Scientist: The target is the flagellar protein FliT from Aeromonadaceae, possibly one domain of it: MTPLDELSELDTRLLAALQQPDSLEPGWLDQQLARRAALLARVIEQAQVSAEQASELVARSRRVKEAAEQTRQWFADRLARMQKGRRSVKAYQNIKRNQE

The starting binder is an antibody Fv: VH: EVQLQQSGPELVKPGASVKISCKASGYTFTDYNMNWVKQSHGKNLEWIGLIVPFDDNTRYNQKFKGKATLTVDKSSRTAYMELLSLTSEDSAVYYCARFDYVTPGFDVWGAGTTVTVSS VL: DIQMTQTTSSLSASLGDRVTISCRASQDVFKYLHWYQQKPDGTVNLLIFYTSKLASGVPSRFSGSGSGTDYSLTISNLEQEDIATYFCQQSFDYPYTFGGGTKLEIK

Co-folded model of the target and the binder:
Amino acid sequence: MTPLDELSELDTRLLAALQQPDSLEPGWLDQQLARRAALLARVIEQAQVSAEQASELVARSRRVKEAAEQTRQWFADRLARMQKGRRSVKAYQNIKRNQE
Amino acid sequence: EVQLQQSGPELVKPGASVKISCKASGYTFTDYNMNWVKQSHGKNLEWIGLIVPFDDNTRYNQKFKGKATLTVDKSSRTAYMELLSLTSEDSAVYYCARFDYVTPGFDVWGAGTTVTVSS
Amino acid sequence: DIQMTQTTSSLSASLGDRVTISCRASQDVFKYLHWYQQKPDGTVNLLIFYTSKLASGVPSRFSGSGSGTDYSLTISNLEQEDIATYFCQQSFDYPYTFGGGTKLEIK
Repeated sequence: MTPLDELSELDTRLLAALQQPDSLEPGWLDQQLARRAALLARVIEQAQVSAEQASELVARSRRVKEAAEQTRQWFADRLARMQKGRRSVKAYQNIKRNQE
Repeated sequence: EVQLQQSGPELVKPGASVKISCKASGYTFTDYNMNWVKQSHGKNLEWIGLIVPFDDNTRYNQKFKGKATLTVDKSSRTAYMELLSLTSEDSAVYYCARFDYVTPGFDVWGAGTTVTVSS
Repeated sequence: DIQMTQTTSSLSASLGDRVTISCRASQDVFKYLHWYQQKPDGTVNLLIFYTSKLASGVPSRFSGSGSGTDYSLTISNLEQEDIATYFCQQSFDYPYTFGGGTKLEIK
């Protein structure tokens, strides 16, 4: 299996997994991006790629970057909802106590 | 060109089941989730669920658990929805739609499959 | 479940008008709010995703705004082809949910 084939397989699995961010383990995304960087370096150093293959790789790399950023944003928004929910429950409990 | 081609209209009797299809073209089938949406009376849109073609994982709207079953055939790039124990309440137009988490939203829809349950 | 409400079910306007369609969520959807156009023939197109981002091929006379629970779609310089029903939809939490739709008609 060529480095280009390995990179394409990794990207397929990565993009599919990022469609369901609630199933991801902590640190998994960073680990996959590090693995991807290593494979990409091998492709650049060792593989002969056509202009068409290089253009496709650039486009796919942009998509991977966007998916990673959206995934981090999704978790940040989820954390913000959790913190907002905690404040609302606390306010409700305080109101209920004061009325008793 | 990204397209979702749905199977034709279905006329079925109460108590029967129906399986409708959604064939994808113009993109990498395993990169996106396939979703199904019900439209009743030309008005209300309800999300039924999704299937992840890469690993066959599914997620259902609780309202449709036991009613709908989602599957895919990766070799033909086709998603399927089976509706069970049909009643007149299942008469609707059913859409498949691709969801892209990166640019969130249903960016490609099928043309819809009309299911009519007649007594 | 997050409820999506479009209080205006039908809206009449004239060609060239500016119309605004509202959508309210029962809880914060963190801008994961999308707008769809359904033509009379049943064809559904994504117009706006993530509150304000224009989908590919959609005219710039369509725009979206909002935050928290309150969102809107604006159509400037209304054209005949804009006769359709407009739906909002949230993708922040499962199940994904749609508004009831706003049917736009020309006077």

Where do they meet?

Colleague: On a mostly helical surface. VH covers FliT from Thr12 to Asp22 and around Arg63, while VL lies along Gln70 to Lys84. Numbering is sequential along each chain, and residues without a VH or VL label are FliT's. Nothing here is measured, as both structures and outcomes are computed predictions.

Scientist: Call the best design so far the template. The first candidate is VH p.Arg59Glu, where the arginine forms a salt bridge with Asp22. What happens?

Colleague: It ranks better and becomes the template. The glutamate only grazes Gln20 and the bridge is gone, so the contacts don't explain the gain.

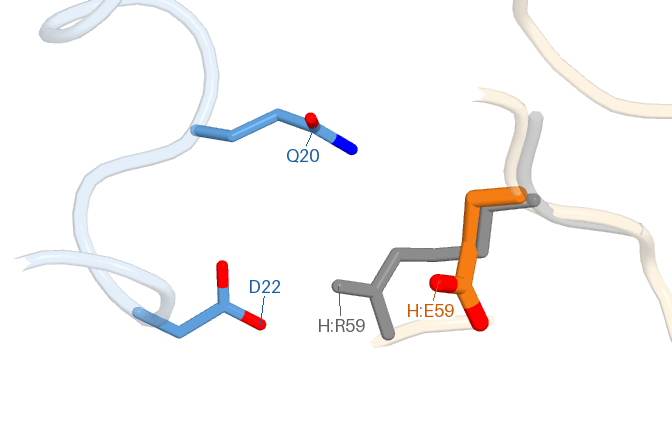
VH p.Arg59Glu near Gln20 and Asp22, with the old side chain gray, the new one orange and FliT residues blue. Each close-up shows one of several predicted models, with close polar atoms joined by dashes; the description keeps to bonds found in a majority of the models.

Scientist: What about VL p.Tyr32Asp with VL p.Phe92Tyr? The original tyrosine hydrogen-bonds to Gln70 and Asp77 and rests against Trp74. The phenylalanine contacts Arg78 and Arg81.

Colleague: That candidate ranks far worse, with no reliable placement on FliT. Aspartate could repel Asp77 while sacrificing aromatic packing, but this pair can't separate the two effects.

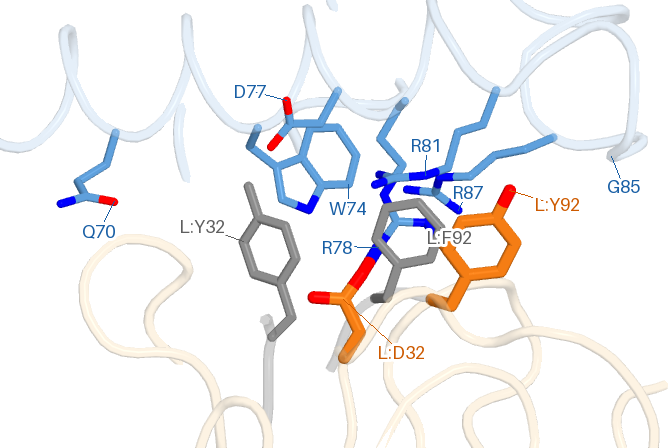
VL p.Tyr32Asp and VL p.Phe92Tyr with Gln70, Trp74, Asp77, Arg78 and Arg81.

Scientist: And VH p.Asp100Gln with VH p.Thr103Arg? The aspartate pairs with Arg63 and hydrogen-bonds to Gln19, while the threonine has no consistent partner.

Colleague: It comes out behind in the prediction, and its pose is uncertain. Removing a negative charge and adding a positive one plausibly suits the Arg63 region poorly.

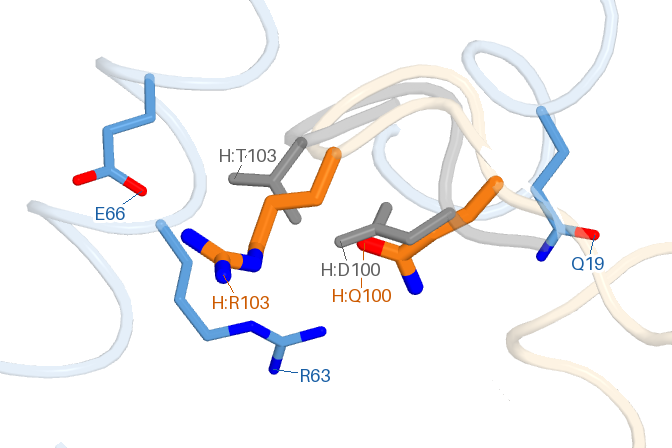
VH p.Asp100Gln and VH p.Thr103Arg with Gln19, Arg63 and Glu66.

Scientist: VH p.Leu50Val shortens a leucine that just brushes Gln20. Does it matter?

Colleague: It ranks lower, without a dependable pose. So faint a contact hardly explains that, though the leucine might support neighbouring loops.

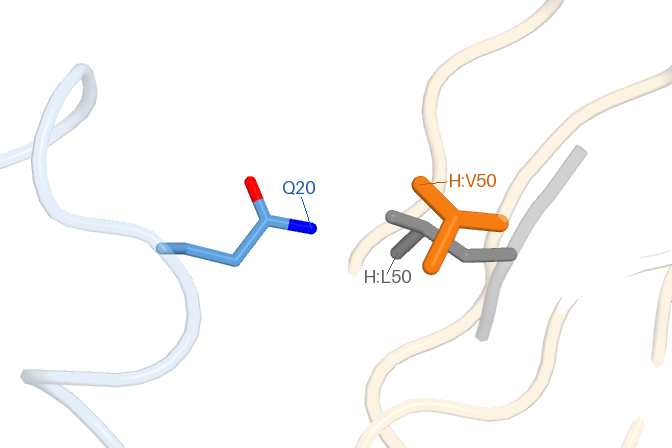
VH p.Leu50Val beside Gln20.

Scientist: Next come VH p.Asp31Trp, VH p.Phe54Asn and VL p.Tyr94Arg. The aspartate skims Thr12, Leu15, Gln19 and Arg63. The phenylalanine covers Thr12, Arg13 and Ala16, and the tyrosine grazes Gln20 and Asp22.

Colleague: Predicted affinity is higher, so all three enter the template. The tryptophan lies against Leu15, Arg60 and Arg63, the asparagine keeps only Ala16, and the new arginine forms a salt bridge with Asp22. VH Asp100 loses its hydrogen bond to Gln19. Added packing and charge pairing probably outweigh the losses, though no single mutation can take the credit.

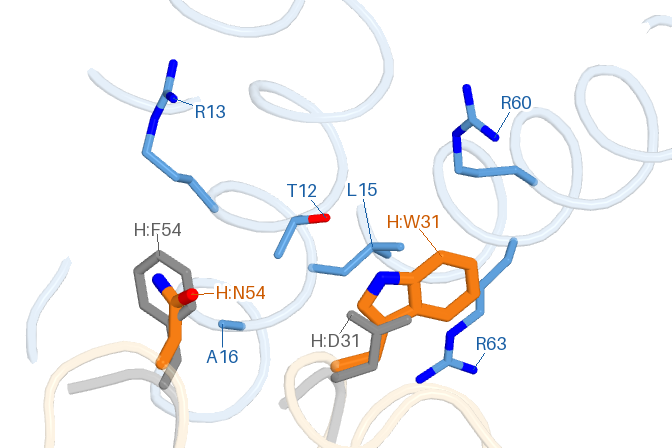
VH p.Asp31Trp and VH p.Phe54Asn with Thr12, Leu15, Ala16, Arg60 and Arg63.

Scientist: Suppose VH p.Trp31Phe replaces that tryptophan on Leu15, Arg60 and Arg63?

Colleague: The candidate ranks worse. Phenylalanine reaches Thr12 and Leu15 but neither arginine, suggesting that the larger ring system spans this patch better.

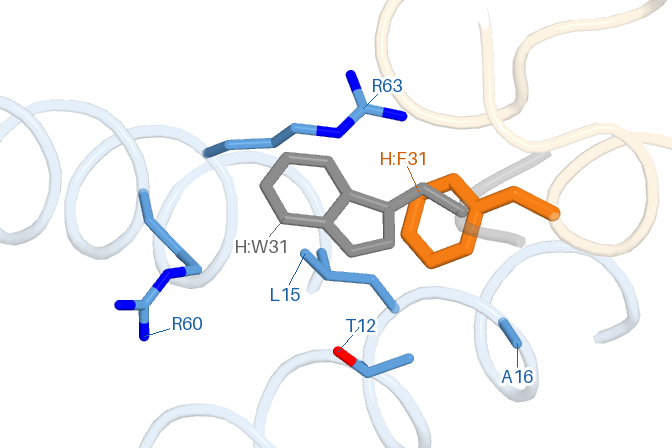
VH p.Trp31Phe with Thr12, Leu15, Arg60 and Arg63.

Scientist: How about VH p.Tyr32Arg with VL p.Phe30Tyr? The original tyrosine leans on Arg63, and the phenylalanine on Asp77, Ala80 and Arg81.

Colleague: Predicted affinity is far lower. The new arginine sits near Arg63, where repulsion is likely. The new tyrosine keeps Asp77 and Arg81 and hydrogen-bonds to the latter's backbone, but loses Ala80. Either mutation could contribute.

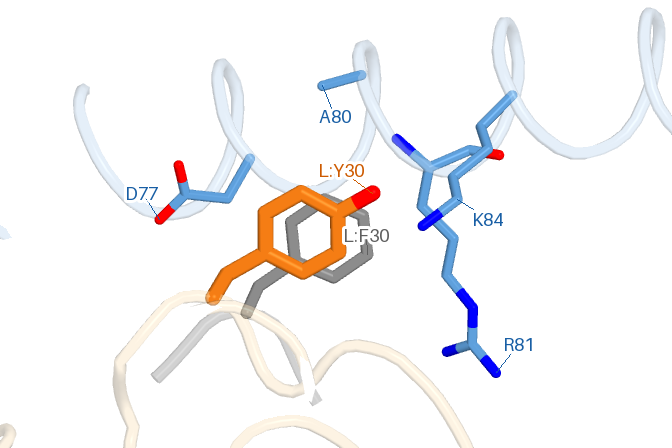
VL p.Phe30Tyr with Asp77, Ala80, Arg81 and Lys84.

Scientist: Take VH p.Phe99Arg, VL p.Lys53Asn and VL p.Asp93Thr. The phenylalanine scarcely meets Gln19, the lysine has no stable contact, and the aspartate forms salt bridges with Arg78 and Arg81.

Colleague: Together they come out far behind, and no trustworthy pose emerges. Threonine can't balance those arginines' charges, which may matter, but the other mutations remain suspects.

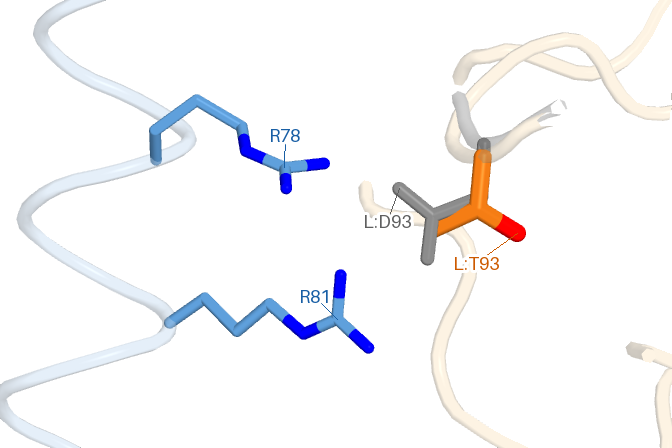
VL p.Asp93Thr laid onto the earlier design's pose, with Arg78 and Arg81.

Scientist: What of VH p.Thr30Ser with VH p.Tyr32Trp? The threonine lightly touches Thr12 and Ala16, and the tyrosine rests on Arg63.

Colleague: The pair ranks lower. Both replacements keep those contacts, while VH Asn33 loses its hydrogen bond to the Gln19 backbone. The loop may shift, but the cause is unclear.

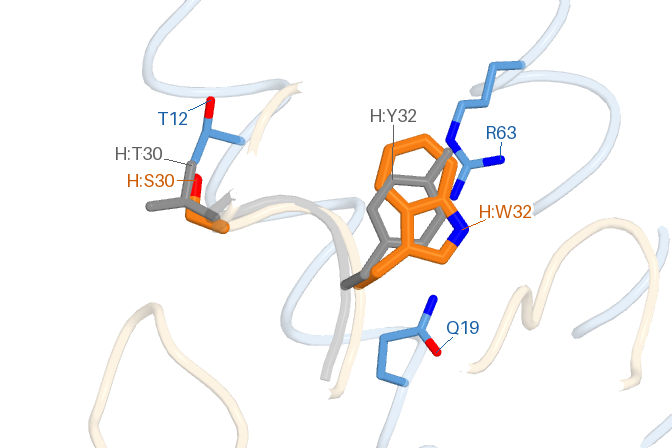
VH p.Thr30Ser and VH p.Tyr32Trp with Thr12, Gln19 and Arg63.

Scientist: Now VH p.Tyr101Leu with VH p.Val102Trp. The tyrosine contacts Gln19, Pro21 and Trp74, and the valine meets Arg63, Glu66 and Ala67.

Colleague: This candidate ranks worse. Leucine keeps Pro21 and a backbone hydrogen bond to Gln19, but gives up packing and hydrogen bonding with Trp74. The new tryptophan spreads over Leu15, Leu18, Gln19, Arg63, Ala67 and Gln70. It may be too bulky, since more contact needn't mean a better fit.

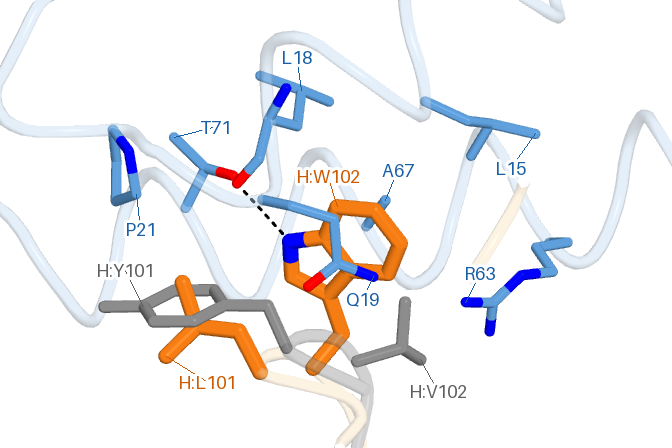
VH p.Tyr101Leu and VH p.Val102Trp with Leu15, Leu18, Gln19, Pro21, Arg63 and Ala67.

Scientist: And VH p.Asn33Ser? That asparagine sits against Gln19 and hydrogen-bonds to its backbone.

Colleague: It comes out far ahead and is the new template. Serine still touches Gln19, whose backbone now bonds to VL Arg94. VH Trp31 gains a hydrogen bond to Thr12, and VH Val52 reaches Ala16. In exchange, VL Arg94 loses its Asp22 bridge, VH Tyr101 its Gln19 packing, and VL Gln27 its bond to Arg81. The smaller side chain may let the surrounding loops settle better.

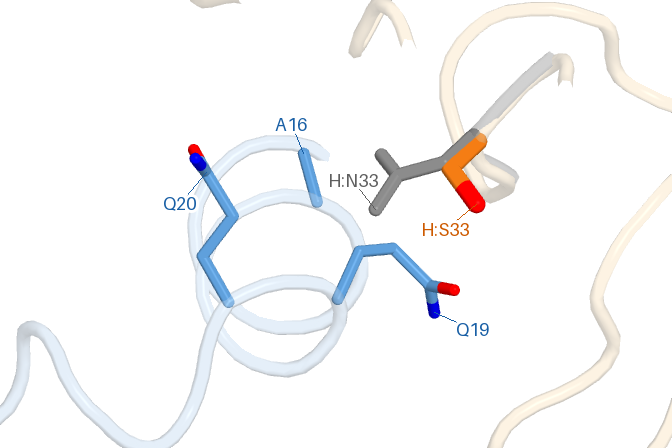
VH p.Asn33Ser with Ala16, Gln19 and Gln20.

Scientist: Consider VL p.Phe30Val, VL p.Tyr32Ser and VL p.Arg94Pro. The phenylalanine covers Asp77, Ala80 and Arg81, the tyrosine packs and hydrogen-bonds with Trp74 and Asp77, and the arginine holds the Gln19 backbone.

Colleague: It ranks far lower, and its placement is unresolved. Losing both rings and a hydrogen-bond donor probably strips away much of VL's contact surface.

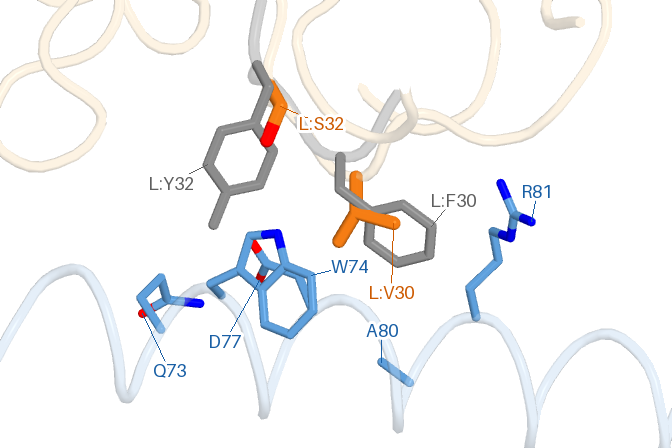
VL p.Phe30Val and VL p.Tyr32Ser with Trp74, Asp77, Ala80 and Arg81.

Scientist: What does VH p.Thr103Ile do, given that the threonine makes no lasting contact?

Colleague: Predicted affinity is about the same, so the template stays. Isoleucine finds no steady partner either, which may be why. VL Arg94 switches from Gln19 back to Asp22.

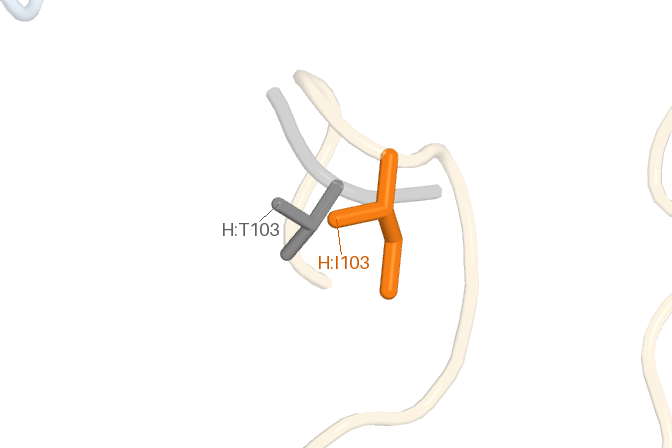
VH p.Thr103Ile, with no FliT residue close enough to draw.

Scientist: And VH p.Val52Thr with VH p.Tyr101Phe? The valine touches Ala16 and Gln20, and the tyrosine now meets Pro21, Gln70, Thr71 and Trp74.

Colleague: They come out far behind. Threonine loses Ala16, while phenylalanine keeps the tyrosine's partners and adds Leu18 and Gln19. VL Gln27 regains Arg81, but VH Ser33 and VL Arg94 let go of Gln19. Disturbance around Ala16 and Gln19 may be the cost, from either mutation.

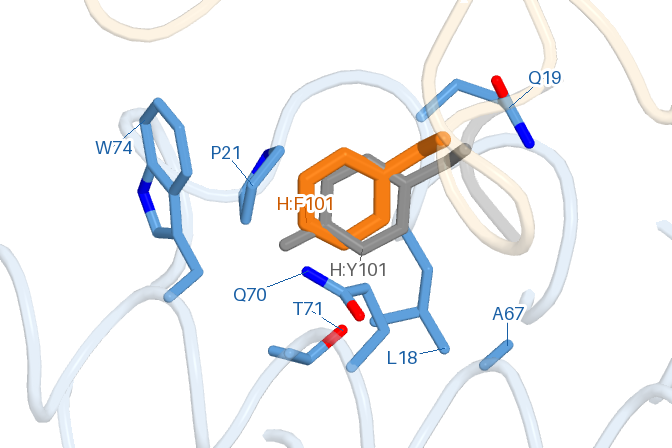
VH p.Tyr101Phe with Leu18, Gln19, Pro21, Gln70, Thr71 and Trp74.

Scientist: How does VL p.Phe92Tyr fare alone? The phenylalanine lies against Asp77, Arg78 and Arg81, with its backbone bonded to Arg78.

Colleague: It ranks worse. Tyrosine retains everything except Asp77, so the added hydroxyl may nudge the ring out of place.

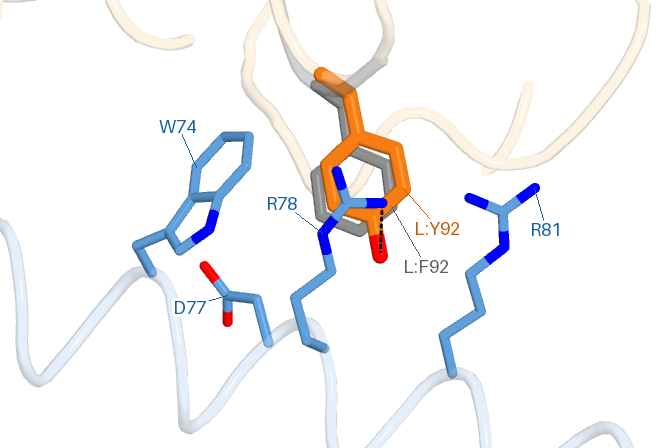
VL p.Phe92Tyr with Trp74, Asp77, Arg78 and Arg81.

Scientist: Then VH p.Thr30Tyr, VH p.Trp31Gln and VH p.Asn54Gln? The threonine brushes Thr12 and Ala16, the tryptophan spans Thr12, Leu15, Arg60 and Arg63, and the asparagine touches Ala16.

Colleague: Predicted affinity is lower. The tyrosine stays peripheral and VH Gln54 adds Thr12, but VH Gln31 keeps only Leu15 and a backbone bond to Gln19. Losing the tryptophan's reach is a likely cause, as with phenylalanine there.

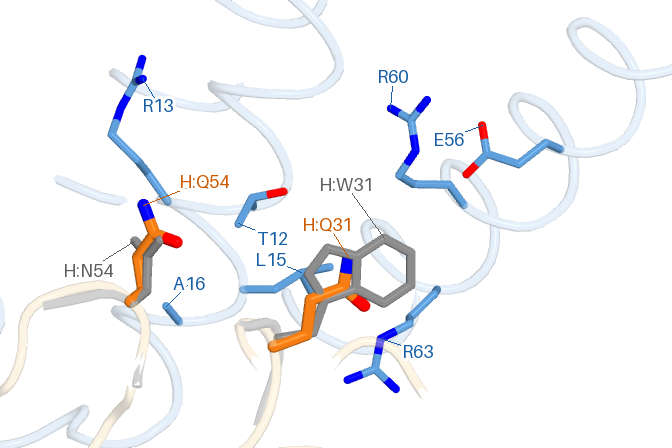
VH p.Trp31Gln and VH p.Asn54Gln with Thr12, Leu15, Ala16, Arg60 and Arg63.

Scientist: What about VH p.Tyr101Leu with VL p.Ser91Ala? The tyrosine meets Pro21, Gln70, Thr71 and Trp74, while the serine has no regular partner.

Colleague: This candidate ranks higher and becomes the template. Leucine nestles among Leu15, Leu18, Gln19 and Ala67, and the alanine stays clear of FliT. VH Ser33 gains hydrogen bonds to Gln19, which VH Val52 also reaches. VH Val102 loses Arg63 and Ala67, and VL Phe92 its bond to Arg78. Leucine plausibly suits this largely nonpolar patch, which VH Trp102 occupies in the earlier pairing. However, the template and accompanying mutation both differ, so its own effect isn't isolated.

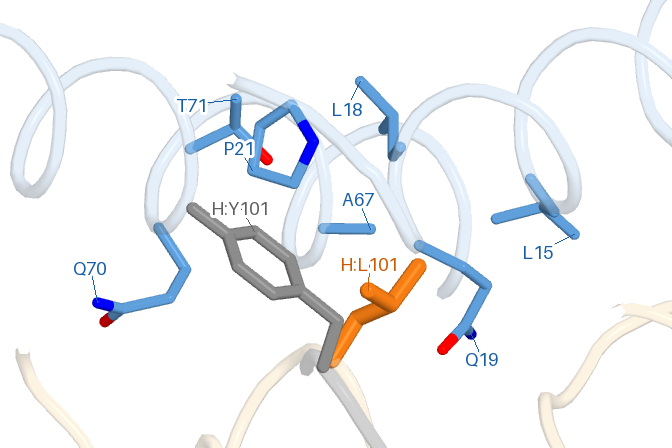
VH p.Tyr101Leu with Leu15, Leu18, Gln19, Pro21 and Ala67.

Scientist: Which design is best overall?

Colleague: That one, ranking far better than the start with a confidently predicted interface. In VH it carries p.Asp31Trp, p.Asn33Ser, p.Phe54Asn, p.Arg59Glu and p.Tyr101Leu, and in VL p.Ser91Ala and p.Tyr94Arg: VH: EVQLQQSGPELVKPGASVKISCKASGYTFTWYSMNWVKQSHGKNLEWIGLIVPNDDNTEYNQKFKGKATLTVDKSSRTAYMELLSLTSEDSAVYYCARFDLVTPGFDVWGAGTTVTVSS VL: DIQMTQTTSSLSASLGDRVTISCRASQDVFKYLHWYQQKPDGTVNLLIFYTSKLASGVPSRFSGSGSGTDYSLTISNLEQEDIATYFCQQAFDRPYTFGGGTKLEIK

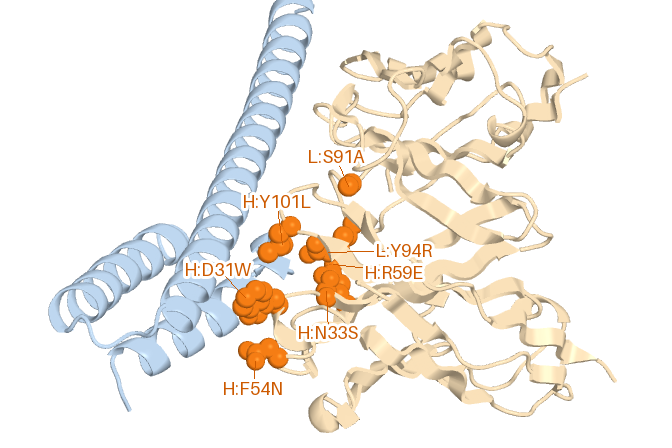
The whole final complex, with FliT pale blue, the binder pale orange and side chains that differ from the start as orange spheres.

Scientist: So what does FliT want from a binder?

Colleague: The predictions favor a broad ring at VH 31, with tryptophan spanning Leu15, Arg60 and Arg63, and a small polar serine at VH 33 beside Gln19. VH Val52 and VH Leu101 supply nonpolar packing nearby, while VH Tyr32 and VH Asp100 hold Arg63. The aromatic VL Phe30, VL Tyr32 and VL Phe92 cover Trp74 through Arg81. Opposite charges complete the interface: VL Asp93 with Arg78 and Arg81, VL Asp28 with Lys84, and VL Arg94 with Asp22.

They disfavor shrinking VH Trp31 or VH Leu50 and adding a hydroxyl to VL Phe92. Less certainly, because those mutations come in groups, they argue against placing positive charge near Arg63, removing the acids that pair with FliT's arginines, or trimming VL's aromatic rings.